The target is a RelE/ParE family toxin from a type II toxin-antitoxin system. Its site spans an N-terminal strand and neighboring helices, mixing hydrophobic and charged side chains.

Target sequence: MKLKVLPRAVRDLAGIHAYIGADNEAAADAVAARIKKSLVLITLRPEIGRPTPQSRIREHSVPGLPYVLPYRVRGETVEVLRVFHTSRERPSKWIG

The binder is an antibody Fv, numbered sequentially along each chain, and starts as: VH: QITLKESGPTLVKPTQTLTLTCTFSGFEEYNYFDRDSWIRQPPGKALEWLASIYYDDRKRYNPSLKSRLTVTKDTSKNQVVLTMTNMDPVDTATYYCARIEIIEGTYWGQGTLVTVSS VL: DIQMTQSPSSLSTSVGDRVTITCRASQDVGSTLAWYQQKPGKAPKLLIYDAKKLASGVASRFSGSGSGTDFTFTISSLQPEDVATYFCQQDANSRLTFGQGTKLEIK

Predicted structure:
């Protein structure tokens, strides 16, 4: 399986790194590394995410961090839609 | 699919600045954690990592060489550029660029031998 | 820095023999270790990543094992085309470090 981080998820990751890194670059790097582990995991084992009401979209919660990774499988590619902070109000759909 | 090619001078005099360019062919979309690296190998010796640059322009340098190294990229040209100042004969090596992808993939250029001598 | 110590430095053995090369990291690298093959005048070729996963297109006679600080690379049945230098590489701290290499020859 290949991994594709979609543009909104890229912006999410950059925002997380910038927000945390303003005060503590090492903490920002540690958070990024843990999200990276989860991205690798769902790419190698895309079935582990919990189903959602949207067909073909699954969610994986990043262990120990307040982030959720909604993703979908398209052919041989795992597409990561967002890196979403769990304290925020969830959208009604991950894809519009 | 992606190929990498190093280009630049093959002979440099001591104290001069080396500039090497890595050109990527077979365009693919970059993932956030993917990075491009410069690695050298002196004749008959181990590989030595020099510098890396990430999708989001973050840079990491070998601490023992950091004061001499600069890595940049130009996404419009599909290029990554290494600059190394104050070259010395001990810097004679084959210089490689490599792309390290988060999932299953490290792609290497063929390397370019740079000789540093008077 | 994380130092990678490889053993043996050279090895001479016969076609069909089992080959074992070890790599030790000075610090815990988890599973973030790769094995490469390099032939003279060529760029390194990735064989094993994540300590034990076979890279695409690589023959199944190559394998890796280990985690943390101690890692093993194995060729189950040496072939003539396997004459090369083999080395490990860690990437646990974004500062790539490489083993010194093991030169593999056929008797």
């Amino acid at each position: 399986m290949k991994l594709k981080v979609l543009p909104r998820a890229v912006r999410d990751l950059a925002g997380i790194h910038a927000y945390i890194g303003a005060d503590n670059e090492a903490a920002a790097d540690a958070v990024a590394a843990r999200i990276k582990k989860s991205l690798v995991l769902i790419t190698l084992r895309p079935e582990i995410g919990r189903p959602t009401p949207q067909s073909r979209i699954r969610e994986h919660s990043v262990p120990g961090l307040p982030y959720v990774l909604p993703y979908r499988v398209r052919g041989e590619t795992v597409e990561v839609l967002r890196v979403f902070h769990t304290s925020r109000e969830r959208p009604s759909k991950w894809i519009g | 699919q992606i190929t990498l090619k190093e280009s630049g001078p093959t002979l440099v005099k001591p104290t001069q600045t080396l500039t090497l360019t890595c050109t990527f062919s077979g365009f693919e979309e970059y993932n956030y954690f993917d990075r491009d690296s410069w690695i050298r190998q002196p004749p008959g010796k181990a590989l030595e990592w020099l510098a890396s640059i990430y999708y989001d322009d973050r840079k990491r340098y070998n601490p023992s060489l950091k004061s001499r190294l600069t890595v940049t990229k130009d996404t419009s040209k599909n290029q990554v550029v290494l600059t190394m100042t104050n070259m010395d004969p001990v810097d004679t090596a084959t210089y490689y660029c490599a792309r390290i992808e988060i999932i299953e993939g490290t792609y290497w250029g063929q390397g370019t031998l740079v000789t540093v001598s008077s | 820095d994380i130092q990678m110590t490889q053993s043996p430095s050279s090895l001479s053995t016969s076609v069909g023999d089992r080959v074992t090369i070890t790599c030790r990291a000075s610090q815990d690298v988890g599973s973030t270790l790769a094995w490469y093959q390099q032939k003279p005048g060529k760029a390194p070729k990735l064989l094993i990543y994540d300590a034990k996963k076979l890279a695409s297109g690589v023959a199944s006679r190559f394998s890796g094992s280990g985690s943390g600080t101690d890692f093993t690379f194995t060729i189950s049945s040496l072939q003539p085309e396997d004459v090369a230098t083999y080395f490990c590489q860690q990437d646990a701290n974004s500062r790539l470090t490489f083993g010194q290499g093991t030169k593999l020859e056929i008797k």

All structures and binding effects here are computed rather than measured. Each step mutates the best design so far, called the baseline.

## Step 1

Q: What would you anticipate from heavy-chain Tyr32Pro + light-chain Ser31Asp + light-chain Lys53Arg?

A: A predicted improvement, making this the baseline. Heavy-chain Pro32 keeps tyrosine's contact with target Leu13 and adds target Val5. Light-chain Asp31 gains a salt bridge to target Lys37, while light-chain Arg53 rests against target Leu44, which lysine only grazed. Any of the three could contribute.

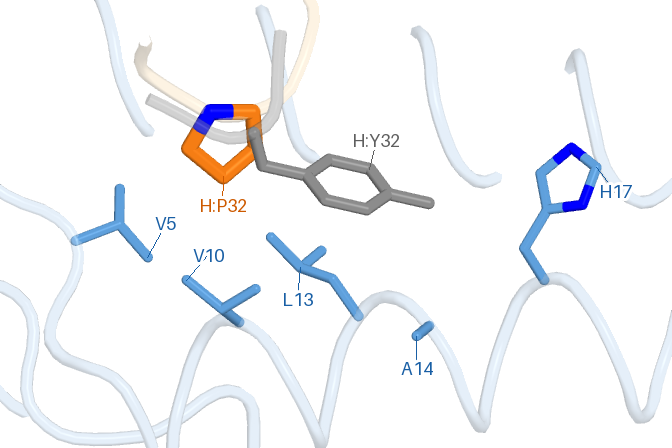
Heavy-chain Tyr32Pro, old side chain gray and new orange, with target residues including Val5 and Leu13 in blue. Each close-up shows one of several predicted models, with close polar atoms joined by dashes; only those that persist from model to model count as bonds in the text.

## Step 2

Q: How is heavy-chain Arg60Ile + Ile102Glu expected to compare with the baseline?

A: Binding is likely far weaker. The mutations remove an arginine that pairs with target Glu25 and Asp29, and put a charge where isoleucine meets target Leu3 and Lys36. Both could hurt, but the variant cannot be placed reliably, so its contacts are unknown.

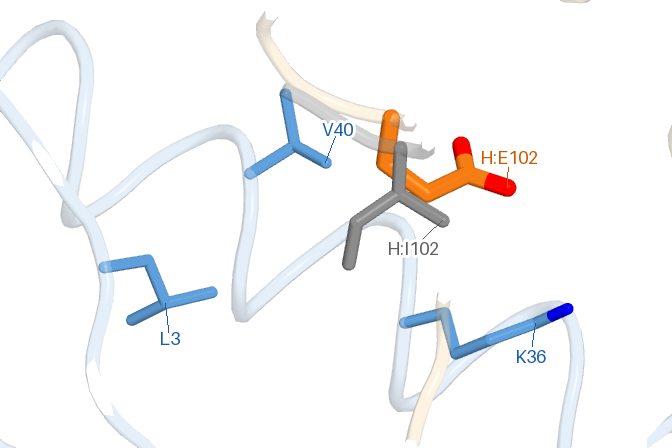
Heavy-chain Ile102Glu with target Leu3, Lys36 and Val40.

## Step 3

Q: A colleague thinks heavy-chain Glu29Asp + Arg60Lys weakens binding. Does it?

A: No, predicted binding strengthens, and both mutations stay. Heavy-chain Lys60 preserves the salt bridges to target Glu25 and Asp29, while the shorter heavy-chain Asp29 loses one to target Lys4. The contacts do not explain the gain.

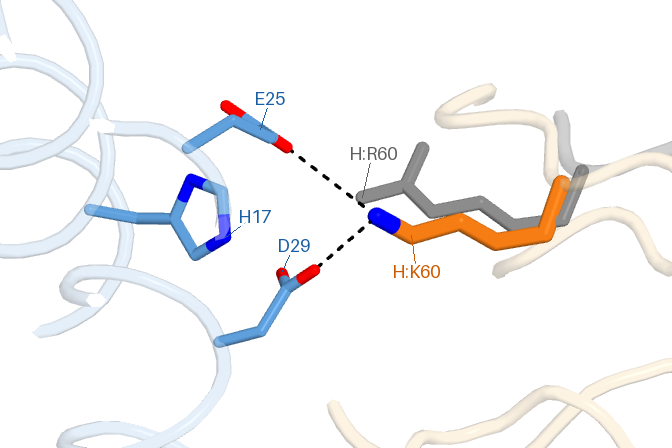
Heavy-chain Arg60Lys with target His17, Glu25 and Asp29.

## Step 4

Q: What happens if you try heavy-chain Asp36Phe + Ile103Gln?

A: Predicted binding declines. In CDR-H3, Ile103 lies against target Leu3, Val40 and Thr43. Glutamine hydrogen-bonds to the backbone of target Met1 and Leu3 but leaves the helix, apparently a poor trade. Heavy-chain position 36 makes no lasting contact either way.

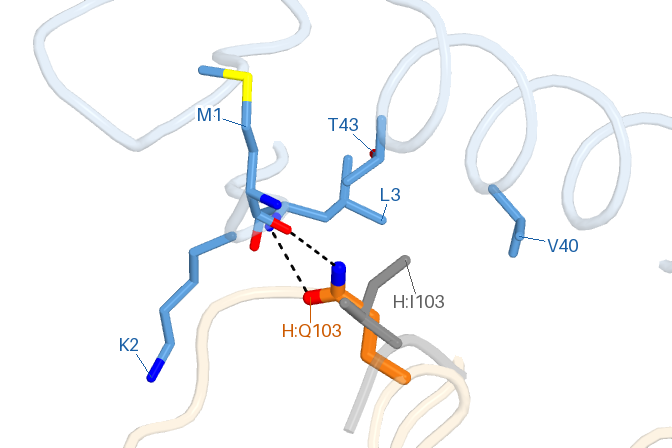
Heavy-chain Ile103Gln with target Met1, Leu3, Val40 and Thr43.

## Step 5

Q: What is the forecast for heavy-chain Ile102Pro + Glu104Asp?

A: Likely impaired binding. Proline gives up isoleucine's contacts with target Leu3, Lys36 and Val40, and aspartate loses a glancing touch on target Lys2. Lost hydrophobic packing seems the likelier cause.

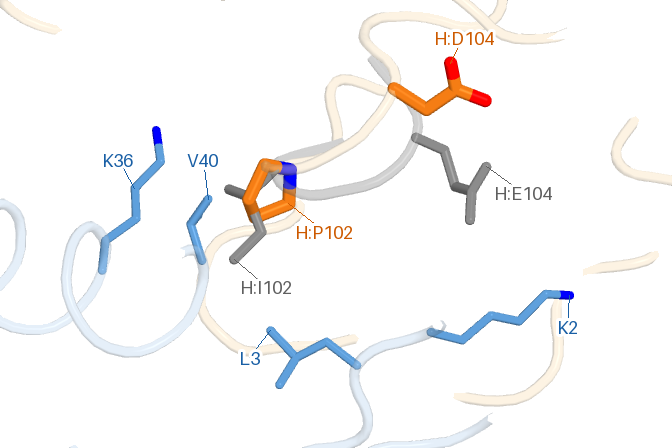
Heavy-chain Ile102Pro + Glu104Asp with target Lys2, Leu3, Lys36 and Val40.

## Step 6

Q: Would heavy-chain Pro32Phe + heavy-chain Ile102Glu + light-chain Asp50Met bind more poorly?

A: Yes, far more poorly in the prediction. Heavy-chain Glu102 forms a salt bridge with target Lys36 but abandons target Leu3 and Val40, nonpolar neighbors ill suited to a charge. Heavy-chain Phe32 trades target Val5 for Ala14 and His17. Light-chain Met50 newly reaches target Val40 without rescuing the combination.

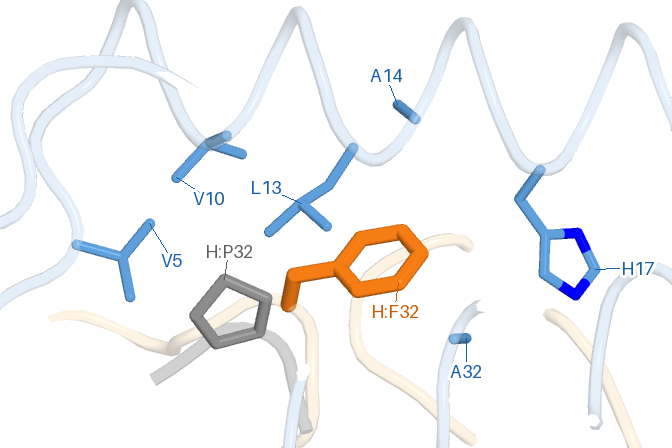
Heavy-chain Pro32Phe with target Val5, Leu13, Ala14 and His17.

## Step 7

Q: What would you expect from heavy-chain Asn31Ile + light-chain Asp31Tyr?

A: A decline in modelled binding. Isoleucine still touches target Leu3, but its side chain cannot make asparagine's hydrogen bond to that backbone. Tyrosine forfeits the salt bridge to target Lys37. Either polar loss may matter.

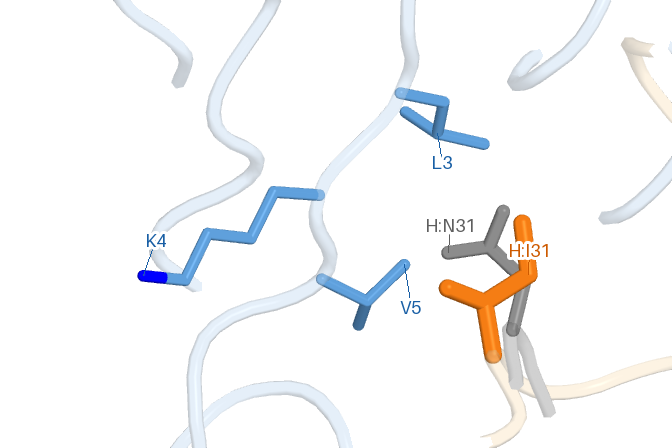
Heavy-chain Asn31Ile with target Leu3, Lys4 and Val5.

## Step 8

Q: Where does heavy-chain Lys60Ala + Ile103Leu stand against the baseline?

A: It is predicted to bind less well, despite some new contacts elsewhere. Leucine keeps isoleucine's partners, whereas alanine cannot pair with target Glu25 and Asp29. That points toward the missing charge, though leucine's different shape may contribute.

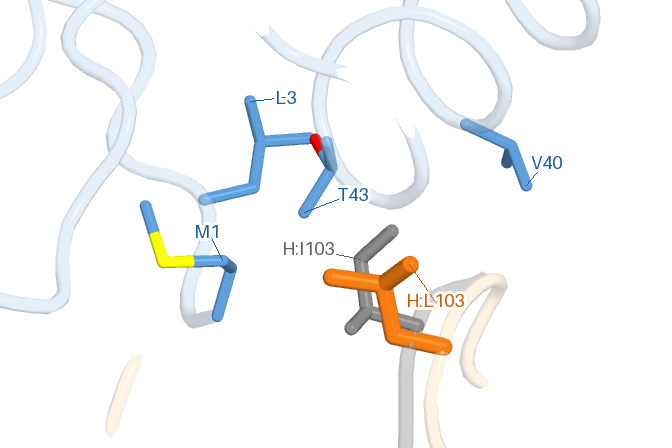
Heavy-chain Ile103Leu with target Leu3, Val40 and Thr43.

## Step 9

Q: My colleague expects weaker binding from heavy-chain Ile103Gln + light-chain Thr32Phe. Do the predictions agree?

A: They do. Glutamine again leaves target Val40 and Thr43 for the strand backbone. Phenylalanine replaces a hydrogen bond to target Lys37 with packing against target Ala33 and Lys37. Two setbacks involving glutamine suggest its position prefers a hydrophobic residue, though neither isolates it.

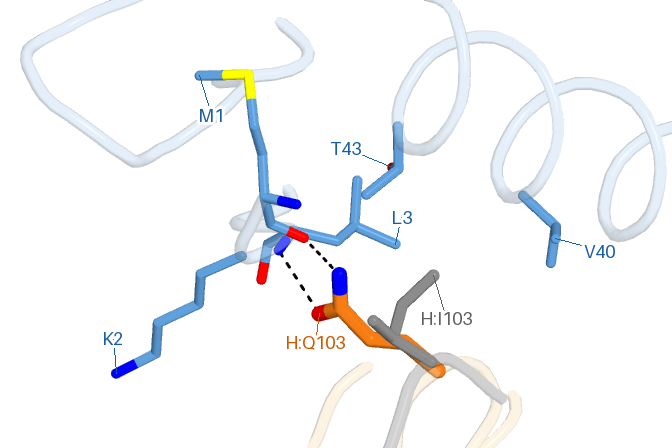
Heavy-chain Ile103Gln with target Met1, Leu3, Val40 and Thr43.

## Step 10

Q: Suppose you try heavy-chain Pro32Phe + light-chain Asp31Ser. What follows?

A: Computed binding drops. The bulkier phenylalanine holds target Leu13 but exchanges target Val5 for Ala14, and neutral serine only brushes target Lys37. Two contacts gained in step 1 disappear, plausibly explaining the decline.

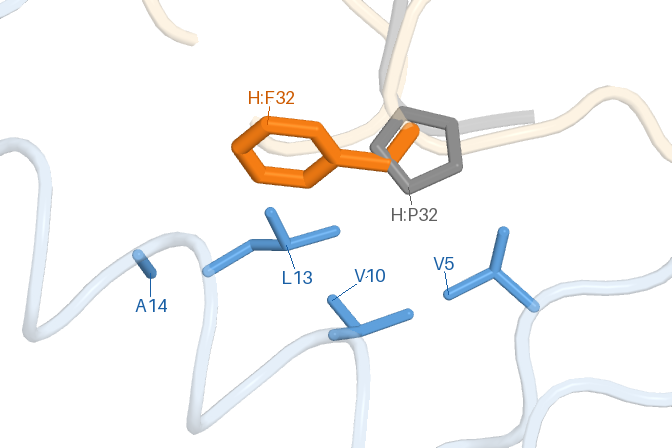
Heavy-chain Pro32Phe with target Val5, Leu13 and Ala14.

## Step 11

Q: What is the expected effect of heavy-chain Phe33Met + light-chain Arg53Gln?

A: Likely weaker binding. Heavy-chain Phe33 nestles among target Leu13, Ala32, Ile35, Lys36 and Leu39. Methionine misses the last of these and may fill the space less well than a ring. Glutamine also loses a faint contact with target Leu44.

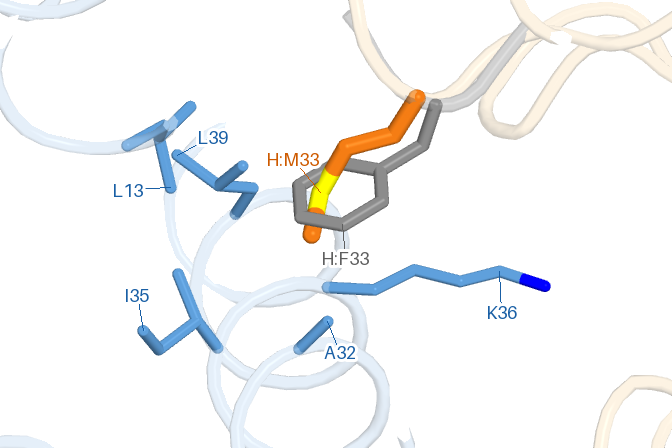
Heavy-chain Phe33Met with target Leu13, Ala32, Ile35, Lys36 and Leu39.

## Step 12

Q: Would light-chain Gly30Leu + Asn93Leu bind more poorly?

A: No, it is predicted to bind better and becomes the baseline. Neither original residue engages the target consistently. Now Leu30 in CDR-L1 meets target Ala33 and Arg34, and Leu93 in CDR-L3 meets target Asp29 and Ala30. Covering more of this helix probably helps.

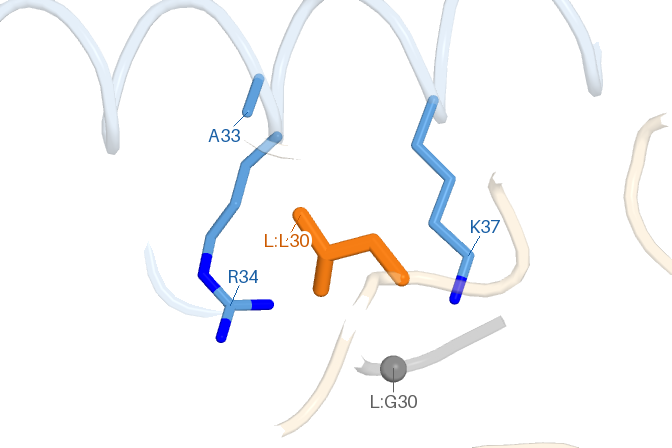
Light-chain Gly30Leu with target Ala33, Arg34 and Lys37.

## Step 13

Q: What would you anticipate from heavy-chain Asp36Phe + light-chain Ala92Tyr?

A: Improved predicted binding, so both carry forward. Tyrosine covers target Ala33, which alanine hardly reached. Heavy-chain Phe36 makes no stable contact but could act indirectly. Elsewhere, heavy-chain Tyr30 gains a backbone hydrogen bond with target Val5, while heavy-chain Lys60 loses its bridge to target Glu25.

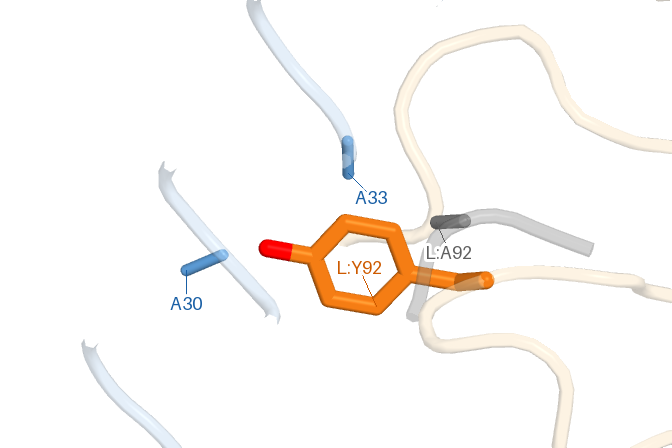
Light-chain Ala92Tyr with target Ala30 and Ala33.

## Step 14

Q: How should heavy-chain Tyr55Thr + heavy-chain Glu101Asp + light-chain Leu33Val compare with the baseline?

A: Binding is likely comparable, and the baseline stays. Only tyrosine's marginal touch on target Val10 is lost. The other two positions have no persistent target contact before or after.

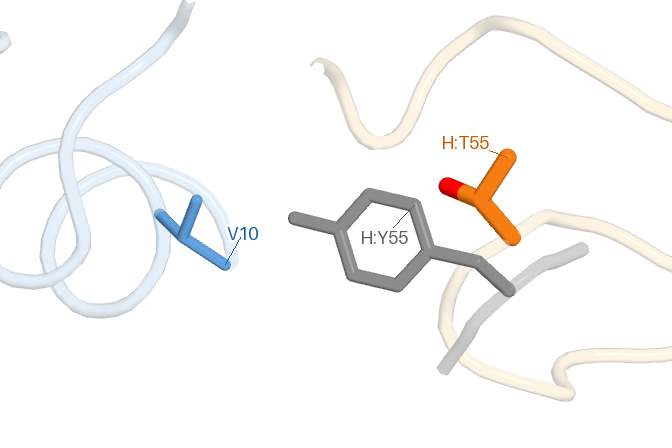
Heavy-chain Tyr55Thr with target Val10.

## Step 15

Q: A colleague suspects heavy-chain Tyr30Val + light-chain Asp31Trp + light-chain Leu93His weakens binding. Does it?

A: Yes, according to the prediction. Valine preserves the backbone hydrogen bond with target Val5. Tryptophan spreads over target Ala33, Arg34 and Lys37 but sacrifices the salt bridge, and histidine loses target Ala30. Extra bulk apparently cannot offset those losses.

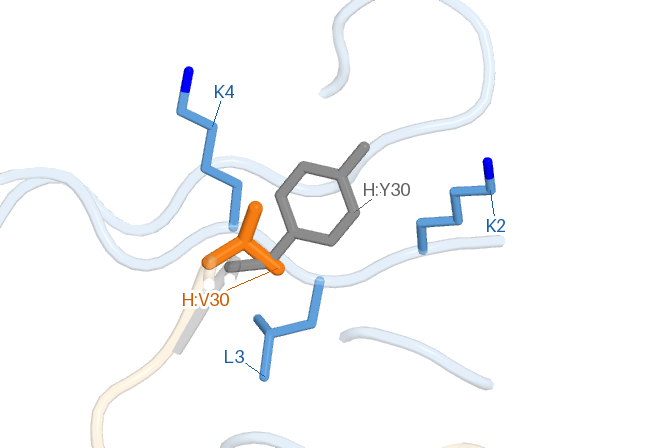
Heavy-chain Tyr30Val with target Lys2, Leu3 and Lys4.

## What the target favors

The best design comes from step 13 and is predicted to bind far better than the start. It carries heavy-chain Glu29Asp + Tyr32Pro + Asp36Phe + Arg60Lys and light-chain Gly30Leu + Ser31Asp + Lys53Arg + Ala92Tyr + Asn93Leu.

Final sequence: VH: QITLKESGPTLVKPTQTLTLTCTFSGFEDYNPFDRFSWIRQPPGKALEWLASIYYDDRKKYNPSLKSRLTVTKDTSKNQVVLTMTNMDPVDTATYYCARIEIIEGTYWGQGTLVTVSS VL: DIQMTQSPSSLSTSVGDRVTITCRASQDVLDTLAWYQQKPGKAPKLLIYDAKRLASGVASRFSGSGSGTDFTFTISSLQPEDVATYFCQQDYLSRLTFGQGTKLEIK

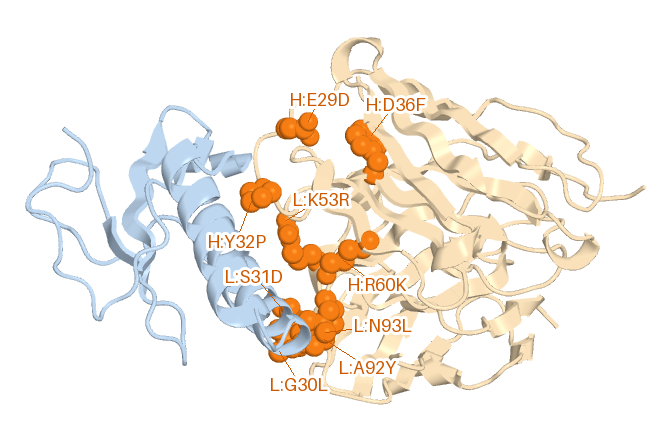
The final complex, target pale blue and binder pale orange, with side chains changed from the start as orange spheres.

Because mutations come in groups, individual preferences are inferences. The predictions favor a hydrophobic heavy-chain core: compact Pro32 against target Val5 and Leu13, aromatic Phe33 reaching target Leu39, and Ile102 and Ile103 over target Leu3 and Val40. Beside it, heavy-chain Tyr30 and Asn31 follow the target's strand.

Around that core, they favor complementary charges, positive at heavy-chain 60 for target Asp29 and negative at light-chain 31 for target Lys37. They also favor light-chain Tyr92 and Leu93 covering target Ala33 and Ala30. Light-chain Leu30 is less certain, since its contacts do not persist in the final model.

The changes to avoid, by these predictions, are polar residues or proline in place of the CDR-H3 isoleucines, a bulky ring at heavy-chain 32, and removal of either charged partner.